# Reshaping a helical minibinder for a response regulatory domain

A proline sits exposed on a helix, next to a short run of greasy side chains with acidic residues on either side. It marks our site on a response regulatory domain-containing protein from Alphaproteobacteria. Every structure and binding outcome here comes from computation, with no experimental measurement behind it.

Target sequence: MTERRRSRPPLILVVDDEAPLRMLAADIFEDAGYEVIAAASGPEALVLLNTRSDVRAVVTDVQMPGDPDGLGLARAFRERCPDCAIVVVSGRALPSAQELAADAAFMAKPYDTREIVATVDRLLAPTA

Starting binder, 64 residues: PSEIEERLRRFESFEEHMERLARKVAEENPDPKRRRDILYDFRRLQEKQYEEHRRNLEELYRQQ

Structure prediction before any mutation:
Amino acid sequence: MTERRRSRPPLILVVDDEAPLRMLAADIFEDAGYEVIAAASGPEALVLLNTRSDVRAVVTDVQMPGDPDGLGLARAFRERCPDCAIVVVSGRALPSAQELAADAAFMAKPYDTREIVATVDRLLAPTA
Amino acid sequence: PSEIEERLRRFESFEEHMERLARKVAEENPDPKRRRDILYDFRRLQEKQYEEHRRNLEELYRQQ
Repeated sequence: MTERRRSRPPLILVVDDEAPLRMLAADIFEDAGYEVIAAASGPEALVLLNTRSDVRAVVTDVQMPGDPDGLGLARAFRERCPDCAIVVVSGRALPSAQELAADAAFMAKPYDTREIVATVDRLLAPTA
Repeated sequence: PSEIEERLRRFESFEEHMERLARKVAEENPDPKRRRDILYDFRRLQEKQYEEHRRNLEELYRQQ
């Protein structure tokens, strides 16, 4: 690393009602050079999105107590940021692409930690 | 065959990261009670993820 770009790393919002999964996602994305904030529910995530205009990606579980769930959250975020990254994770193997926003990615739990980082990297390209 | 192997590899990779994270969190939290609570949550999650993994495999077999 000869010189930093002095630009801030992209900010990721991680949403999962299971604290260890929330911490895991924060850890792997921080190791990859992202800034991370976290929420334990859809409603908490919406509050953060309303107060943080610099969120560039959301990585959210589907099944969370409260309203919205992860799919509702993904839809709300896409409305707010059409060019941002959305990754939805689920312990169920069946959510179809039709249940997701067209530009969102889906990953089954347990996910490969390198694969989910690569997915976010790809979704945030090509403007660097 | 390759589907089962992929699922097993992903689960192993997940478990390795969870164990590393648990150690990191323990180092960052000097309060023994907080540390114990965090590690307990990690173990409960591992059991939950294992059971979901097994259930998903059973559903795949049932749909055959």

The binder starts with two helices against the target. Helix 1 lies across target L24 and reaches the loop holding P110, while helix 2 covers that exposed proline, target P20. Each variant is compared with the parent, the best design up to that point.

## L21F/E52M

Problem: Binder L21, on helix 1, packs against target M23, L24 and D27. Binder E52, on helix 2, grazes target G91. Suppose we introduce L21F/E52M. What happens to binding?

Solution: It would probably weaken sharply, and no reliable pose emerges. A phenyl ring may crowd the target helix, but the two substitutions cannot be judged separately.

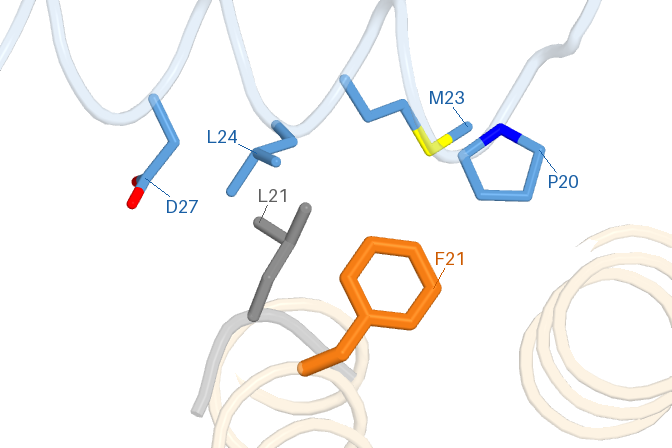
L21F laid onto the parent's pose near target P20, M23, L24 and D27, with the old side chain gray, the new one orange and target residues blue. Only one of the repeated predictions is pictured each time, with dashes for its possible hydrogen bonds; the text counts only contacts that most of the models share.

## L45N

Problem: Binder L45, on helix 2, rests on target E18, P20 and L21. How does predicted affinity change with L45N?

Solution: It falls, and the binder's placement becomes uncertain. Asparagine carries its polar amide close to the backbone, perhaps leaving too little carbon chain to cover this patch.

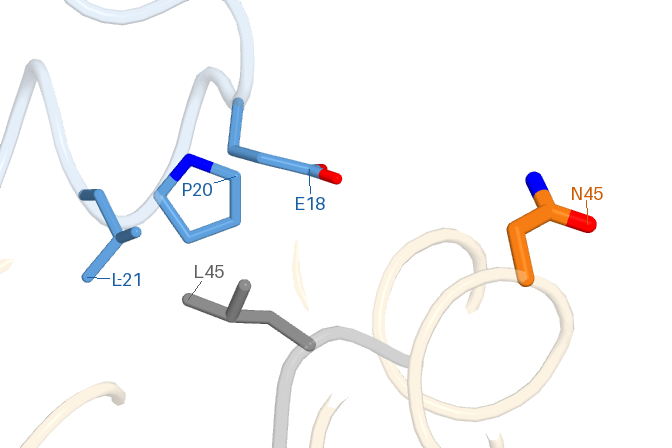
L45N overlaid on the parent's pose beside target E18, P20 and L21.

## L21N

Problem: Is complex formation favoured or disfavoured by L21N, which replaces the binder leucine lying on target M23, L24 and D27?

Solution: Strongly disfavoured in the prediction, with no dependable pose. The likely cost is trading nonpolar packing for an amide that prefers water.

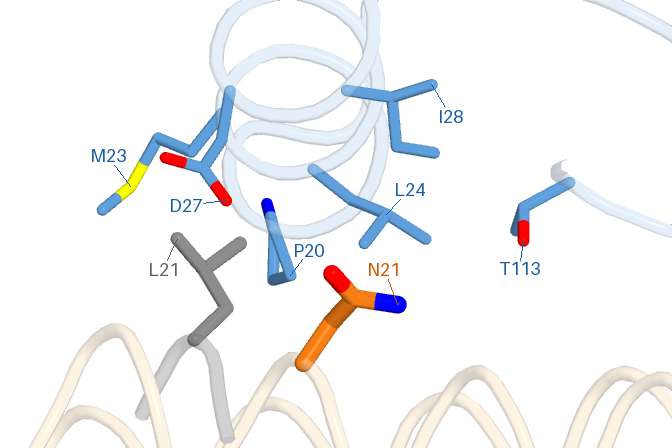
L21N with target P20, M23, L24, D27, I28 and T113.

## K24R/E52I

Problem: Binder K24, on helix 1, forms a salt bridge with target D27, and binder E52 only brushes target G91. What would K24R/E52I do to binding?

Solution: It would likely improve, so this variant becomes the parent. R24 keeps the salt bridge, I52 settles onto target G91, and binder H53 now packs on target P110. Glycine leaves backbone exposed for a nonpolar side chain to cover, though either substitution could supply the gain.

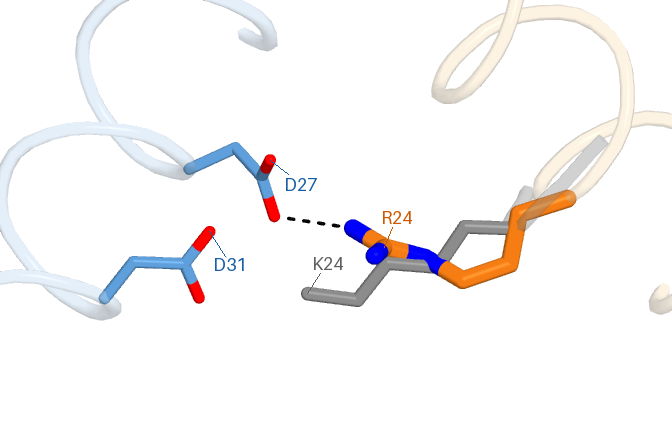
K24R with target D27 and D31.

## L45E

Problem: Binder L45 still covers target E18, P20 and L21. Describe the change in predicted affinity from L45E.

Solution: It rises, and E45 is carried forward. Glutamate touches the same residues despite sitting near the like charge of target E18. Its extra methylene may preserve packing that asparagine cannot. Meanwhile, binder H17 gains a hydrogen bond to target T113 but loses one to D27, along with its packing on L24. These contacts do not clearly explain the gain.

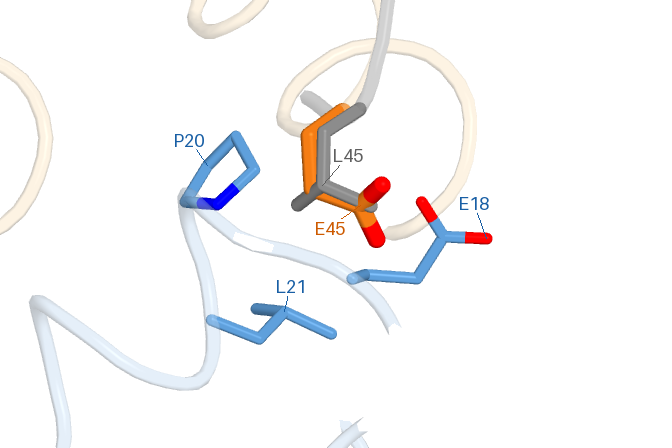
L45E with target E18, P20 and L21.

## L39T

Problem: Binder L39, on helix 2, makes no lasting contact with the target. Does L39T favour the complex?

Solution: The complex is predicted to be heavily disfavoured, with no trustworthy pose. No direct contact accounts for this. Threonine is a poorer helix former than leucine and may unsettle the binder's own fold.

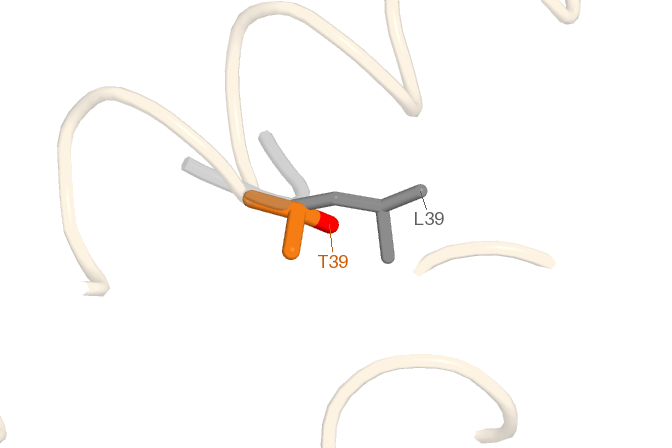
L39T laid onto the parent's pose, with no target residue close enough to draw.

## M18V/I52E

Problem: Binder M18, on helix 1, packs on target P20 and L24, and binder I52 covers target G91. Suppose we make M18V/I52E. How does binding respond?

Solution: It would probably weaken greatly, leaving the pose unresolved. Valine has less reach than methionine, and restoring glutamate may undo the packing on G91. Either or both could be responsible.

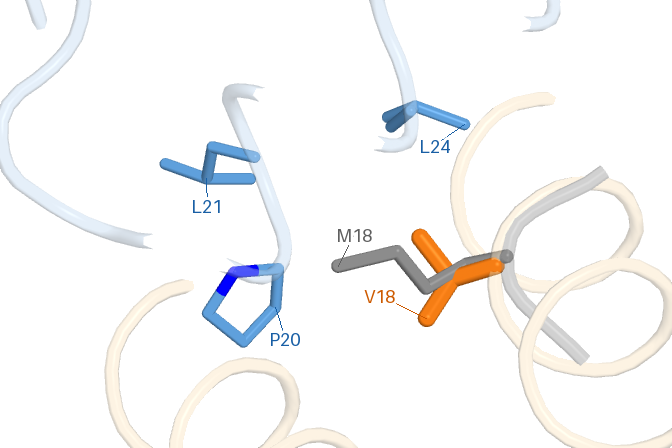
M18V with target P20, L21 and L24.

## N56V

Problem: Binder N56, on helix 2, hydrogen bonds to the backbone of target G91 and K109 and packs on A93. What does N56V do to predicted affinity?

Solution: It falls steeply, and no convincing pose remains. Valine's side chain cannot form hydrogen bonds, so it probably leaves those backbone groups without a partner.

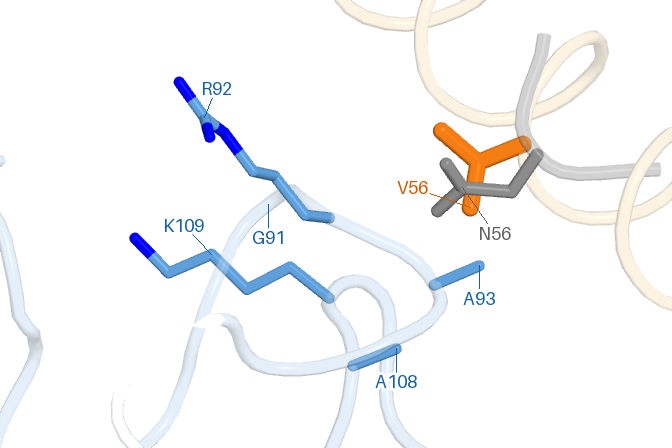
N56V overlaid on the parent's pose near target G91, R92, A93, A108 and K109.

## R9H/I52V

Problem: Binder R9, on helix 1, lies near the similarly charged target R114, while binder I52 rests on target G91. Is the complex favoured or disfavoured by R9H/I52V?

Solution: Strongly disfavoured in the model, which finds no reliable placement. Any relief from charge repulsion is evidently not enough. The shorter valine may cover G91 less well, but its effect is entangled with the histidine's.

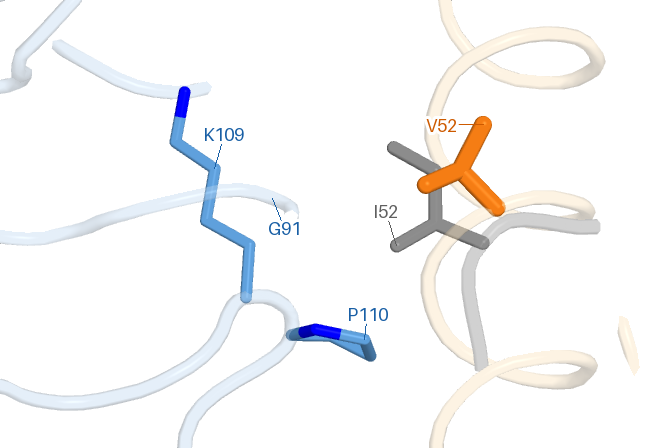
I52V laid onto the parent's pose by target G91, K109 and P110.

## F42Y/E45I

Problem: On helix 2, binder F42 packs on target P20 and M23, and binder E45 meets target E18, P20 and L21. What would F42Y/E45I do to binding?

Solution: It would likely weaken a great deal, with no settled pose. Tyrosine adds a hydroxyl at a nonpolar contact, and isoleucine branches close to the backbone. Either might spoil the fit around P20.

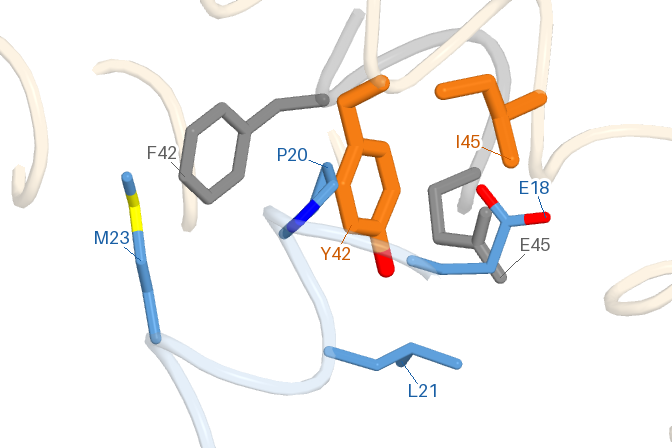
F42Y/E45I overlaid on the parent's pose with target E18, P20, L21 and M23.

## F14M

Problem: Binder F14, on helix 1, sits against target L21, L24 and P110. How does predicted affinity respond to F14M?

Solution: It rises, and M14 joins the parent. Methionine keeps target L24 and P110, trading L21 for Y111, which binder R10 now touches too. Binder H17 regains its packing on target L24 and its hydrogen bond to D27 while losing a bond to T113, and binder M18 leaves target P20. A flexible nonpolar chain may fit between the target's helix and loop better than a rigid ring.

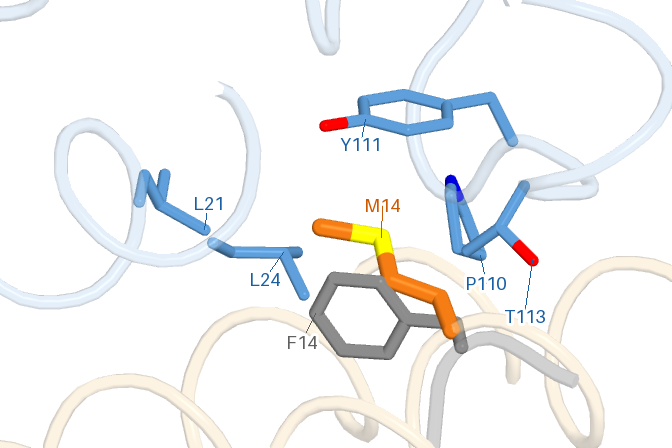
F14M with target L21, L24, P110, Y111 and T113.

## F42M

Problem: Binder F42 lies over target P20 and M23. Does F42M favour or disfavour the complex?

Solution: It is predicted to disfavour it strongly. M42 merely skims target P20, binder M14 loses target L24, and binder E45 stops packing on target E18. A new salt bridge from binder R24 to target D31 does not compensate. Proline stacks well against aromatic rings, and phenylalanine's flat face probably matters here.

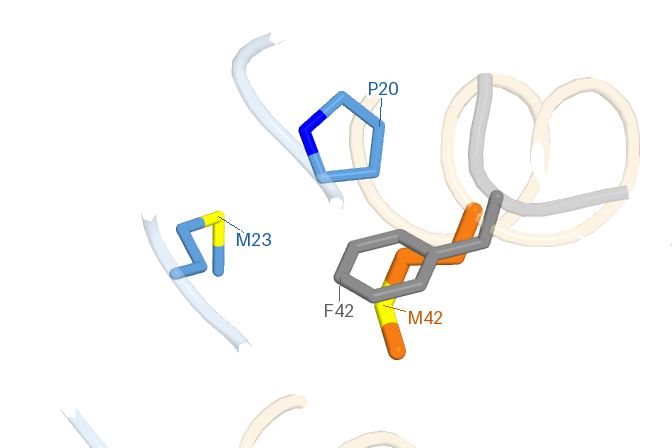
F42M with target P20 and M23.

## K33E

Problem: Binder K33, early in helix 2, has no steady partner on the target. Suppose K33E reverses its charge. What happens to binding?

Solution: Probably little change, and the parent stays. E33 also makes no lasting contact, so the charge here seems to matter little.

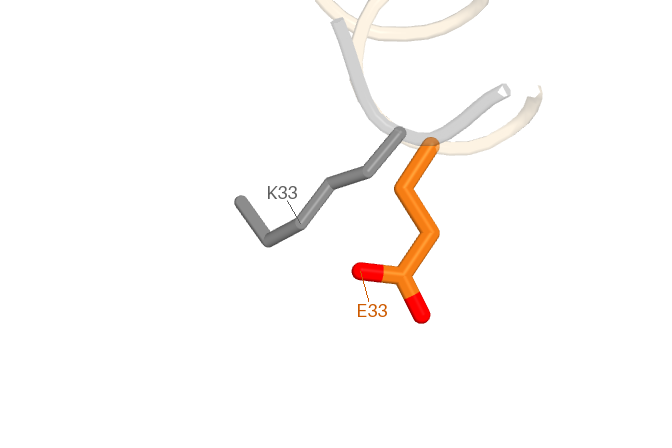
K33E, with no target residue near enough to show.

## R23H/Y50R

Problem: Neither binder R23, on helix 1, nor binder Y50, on helix 2, consistently touches the target. Describe the effect of R23H/Y50R on predicted affinity.

Solution: It holds about steady, and the pair is not kept. Both replacements also stay off the interface, which likely explains the tolerance.

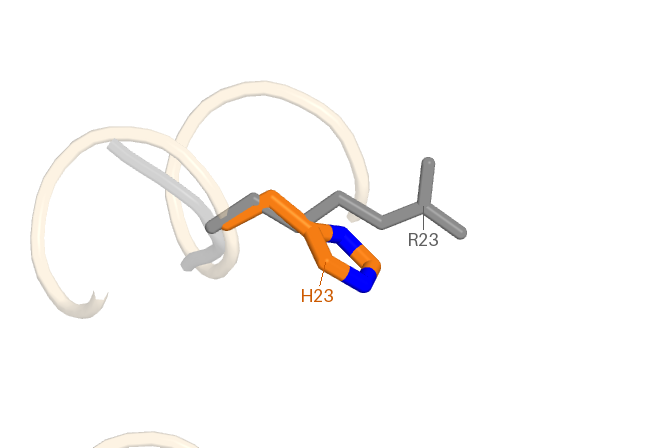
R23H, with no target residue within drawing distance.

## M18E

Problem: In the current parent, binder M18 packs on target L21 and L24. Is complex formation favoured by M18E?

Solution: It is heavily disfavoured in the prediction, and no credible pose survives. Burying a carboxylate against leucines is probably costly. Together with the valine variant, this suggests a need for both length and nonpolar character.

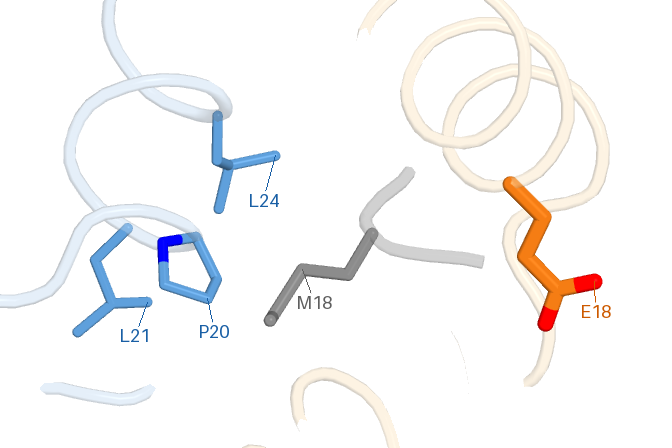
M18E laid onto the parent's pose near target P20, L21 and L24.

## Q46I

Problem: Binder Q46, on helix 2, makes no regular contact with the target. What would Q46I do to binding?

Solution: It would likely improve, and I46 is carried forward. Isoleucine has no steady target contact either, but binder M18 regains target P20. The benefit may be indirect, perhaps through packing between the binder's helices.

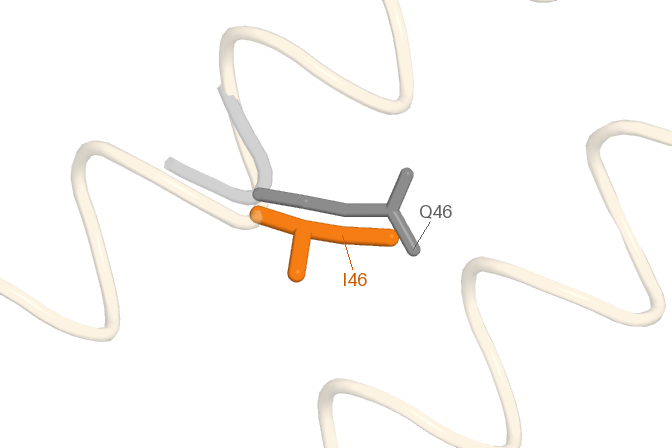
Q46I, with no target residue close enough to draw.

## V25L

Problem: Binder V25, on helix 1, has no persistent target contact. How does V25L change predicted affinity?

Solution: It stays about level, so the parent keeps valine. The longer leucine just reaches target M23, apparently too lightly to matter.

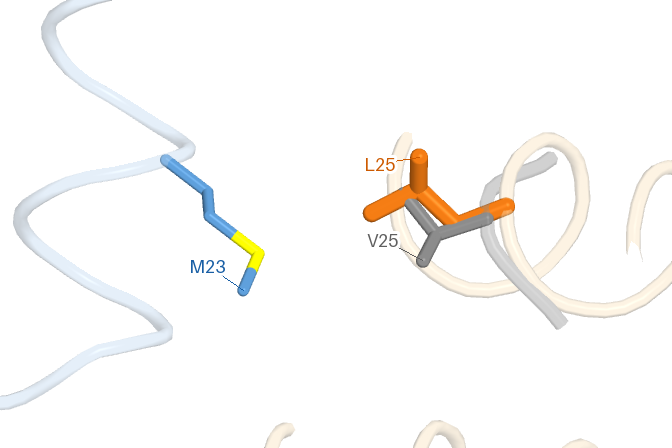
V25L with target M23.

## M14K

Problem: Binder M14 nestles against target L24, P110 and Y111. Is the complex favoured or disfavoured by M14K?

Solution: Strongly disfavoured, as modelled, with no reliable pose. Lysine is also long and flexible, but it likely brings a charge into a spot that suits the nonpolar phenylalanine and methionine.

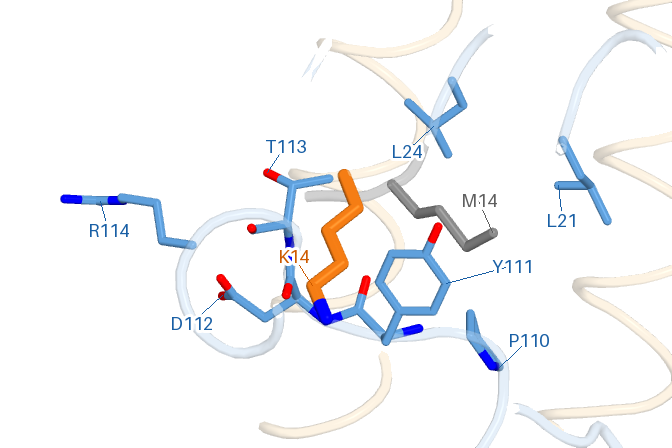
M14K overlaid on the parent's pose among target L21, L24, P110, Y111, D112, T113 and R114.

## H17G

Problem: Binder H17, on helix 1, packs on target L24, I28 and T113 and hydrogen bonds to D27. Suppose H17G removes that side chain. What happens to binding?

Solution: Probably very little, and the parent is retained. G17 scarcely touches target L24, binder M18 loses target P20, and binder V25 picks up target M23. The contacts do not readily explain this tolerance, a reminder that a well-connected residue can be dispensable.

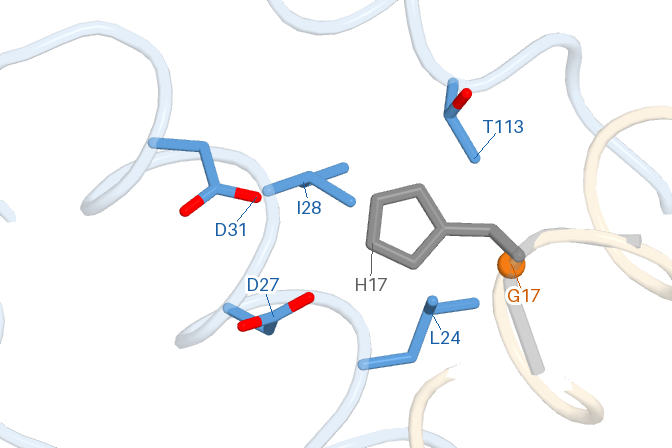
H17G with target L24, D27, I28, D31 and T113.

## What this target wants

The best design is the Q46I variant, which carries F14M/K24R/L45E/Q46I/E52I. It is predicted to bind far better than the starting design, with a confidently modelled interface.

Final sequence: PSEIEERLRRFESMEEHMERLARRVAEENPDPKRRRDILYDFRREIEKQYEIHRRNLEELYRQQ

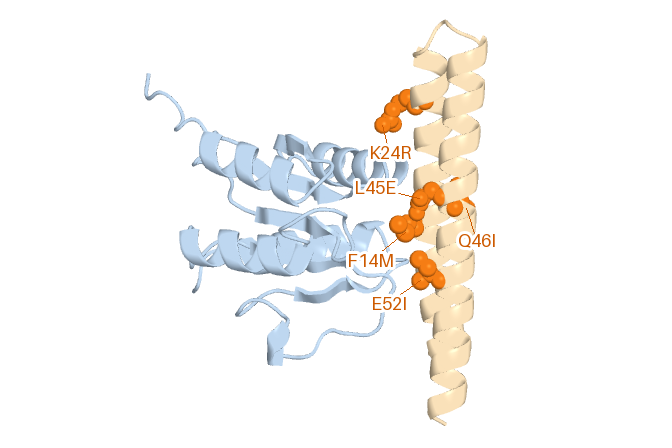
The final complex, with the target pale blue, the binder pale orange and side chains that differ from the start as orange spheres.

The predictions favour nonpolar cover over target P20, L21, M23, L24 and P110. On the binder, that means methionine at 14 and 18, leucine at 21 and phenylalanine at 42. Binder position 45 does best with glutamate among the residues tried, despite nearby target E18.

Around this core, the models favour binder N56, which hydrogen bonds to the target backbone at K109. Binder R24, bridging to target D27, and I52, covering target G91, are supported as a pair. Binder I46 seems to help indirectly.

The predictions argue against charge at binder 14 or 18, asparagine at 21 or 45, methionine at 42, valine at 56 and threonine at 39, even though that last position lies off the interface. Binder positions 17, 23, 25, 33 and 50 tolerate the substitutions tried, with no clear predicted gain.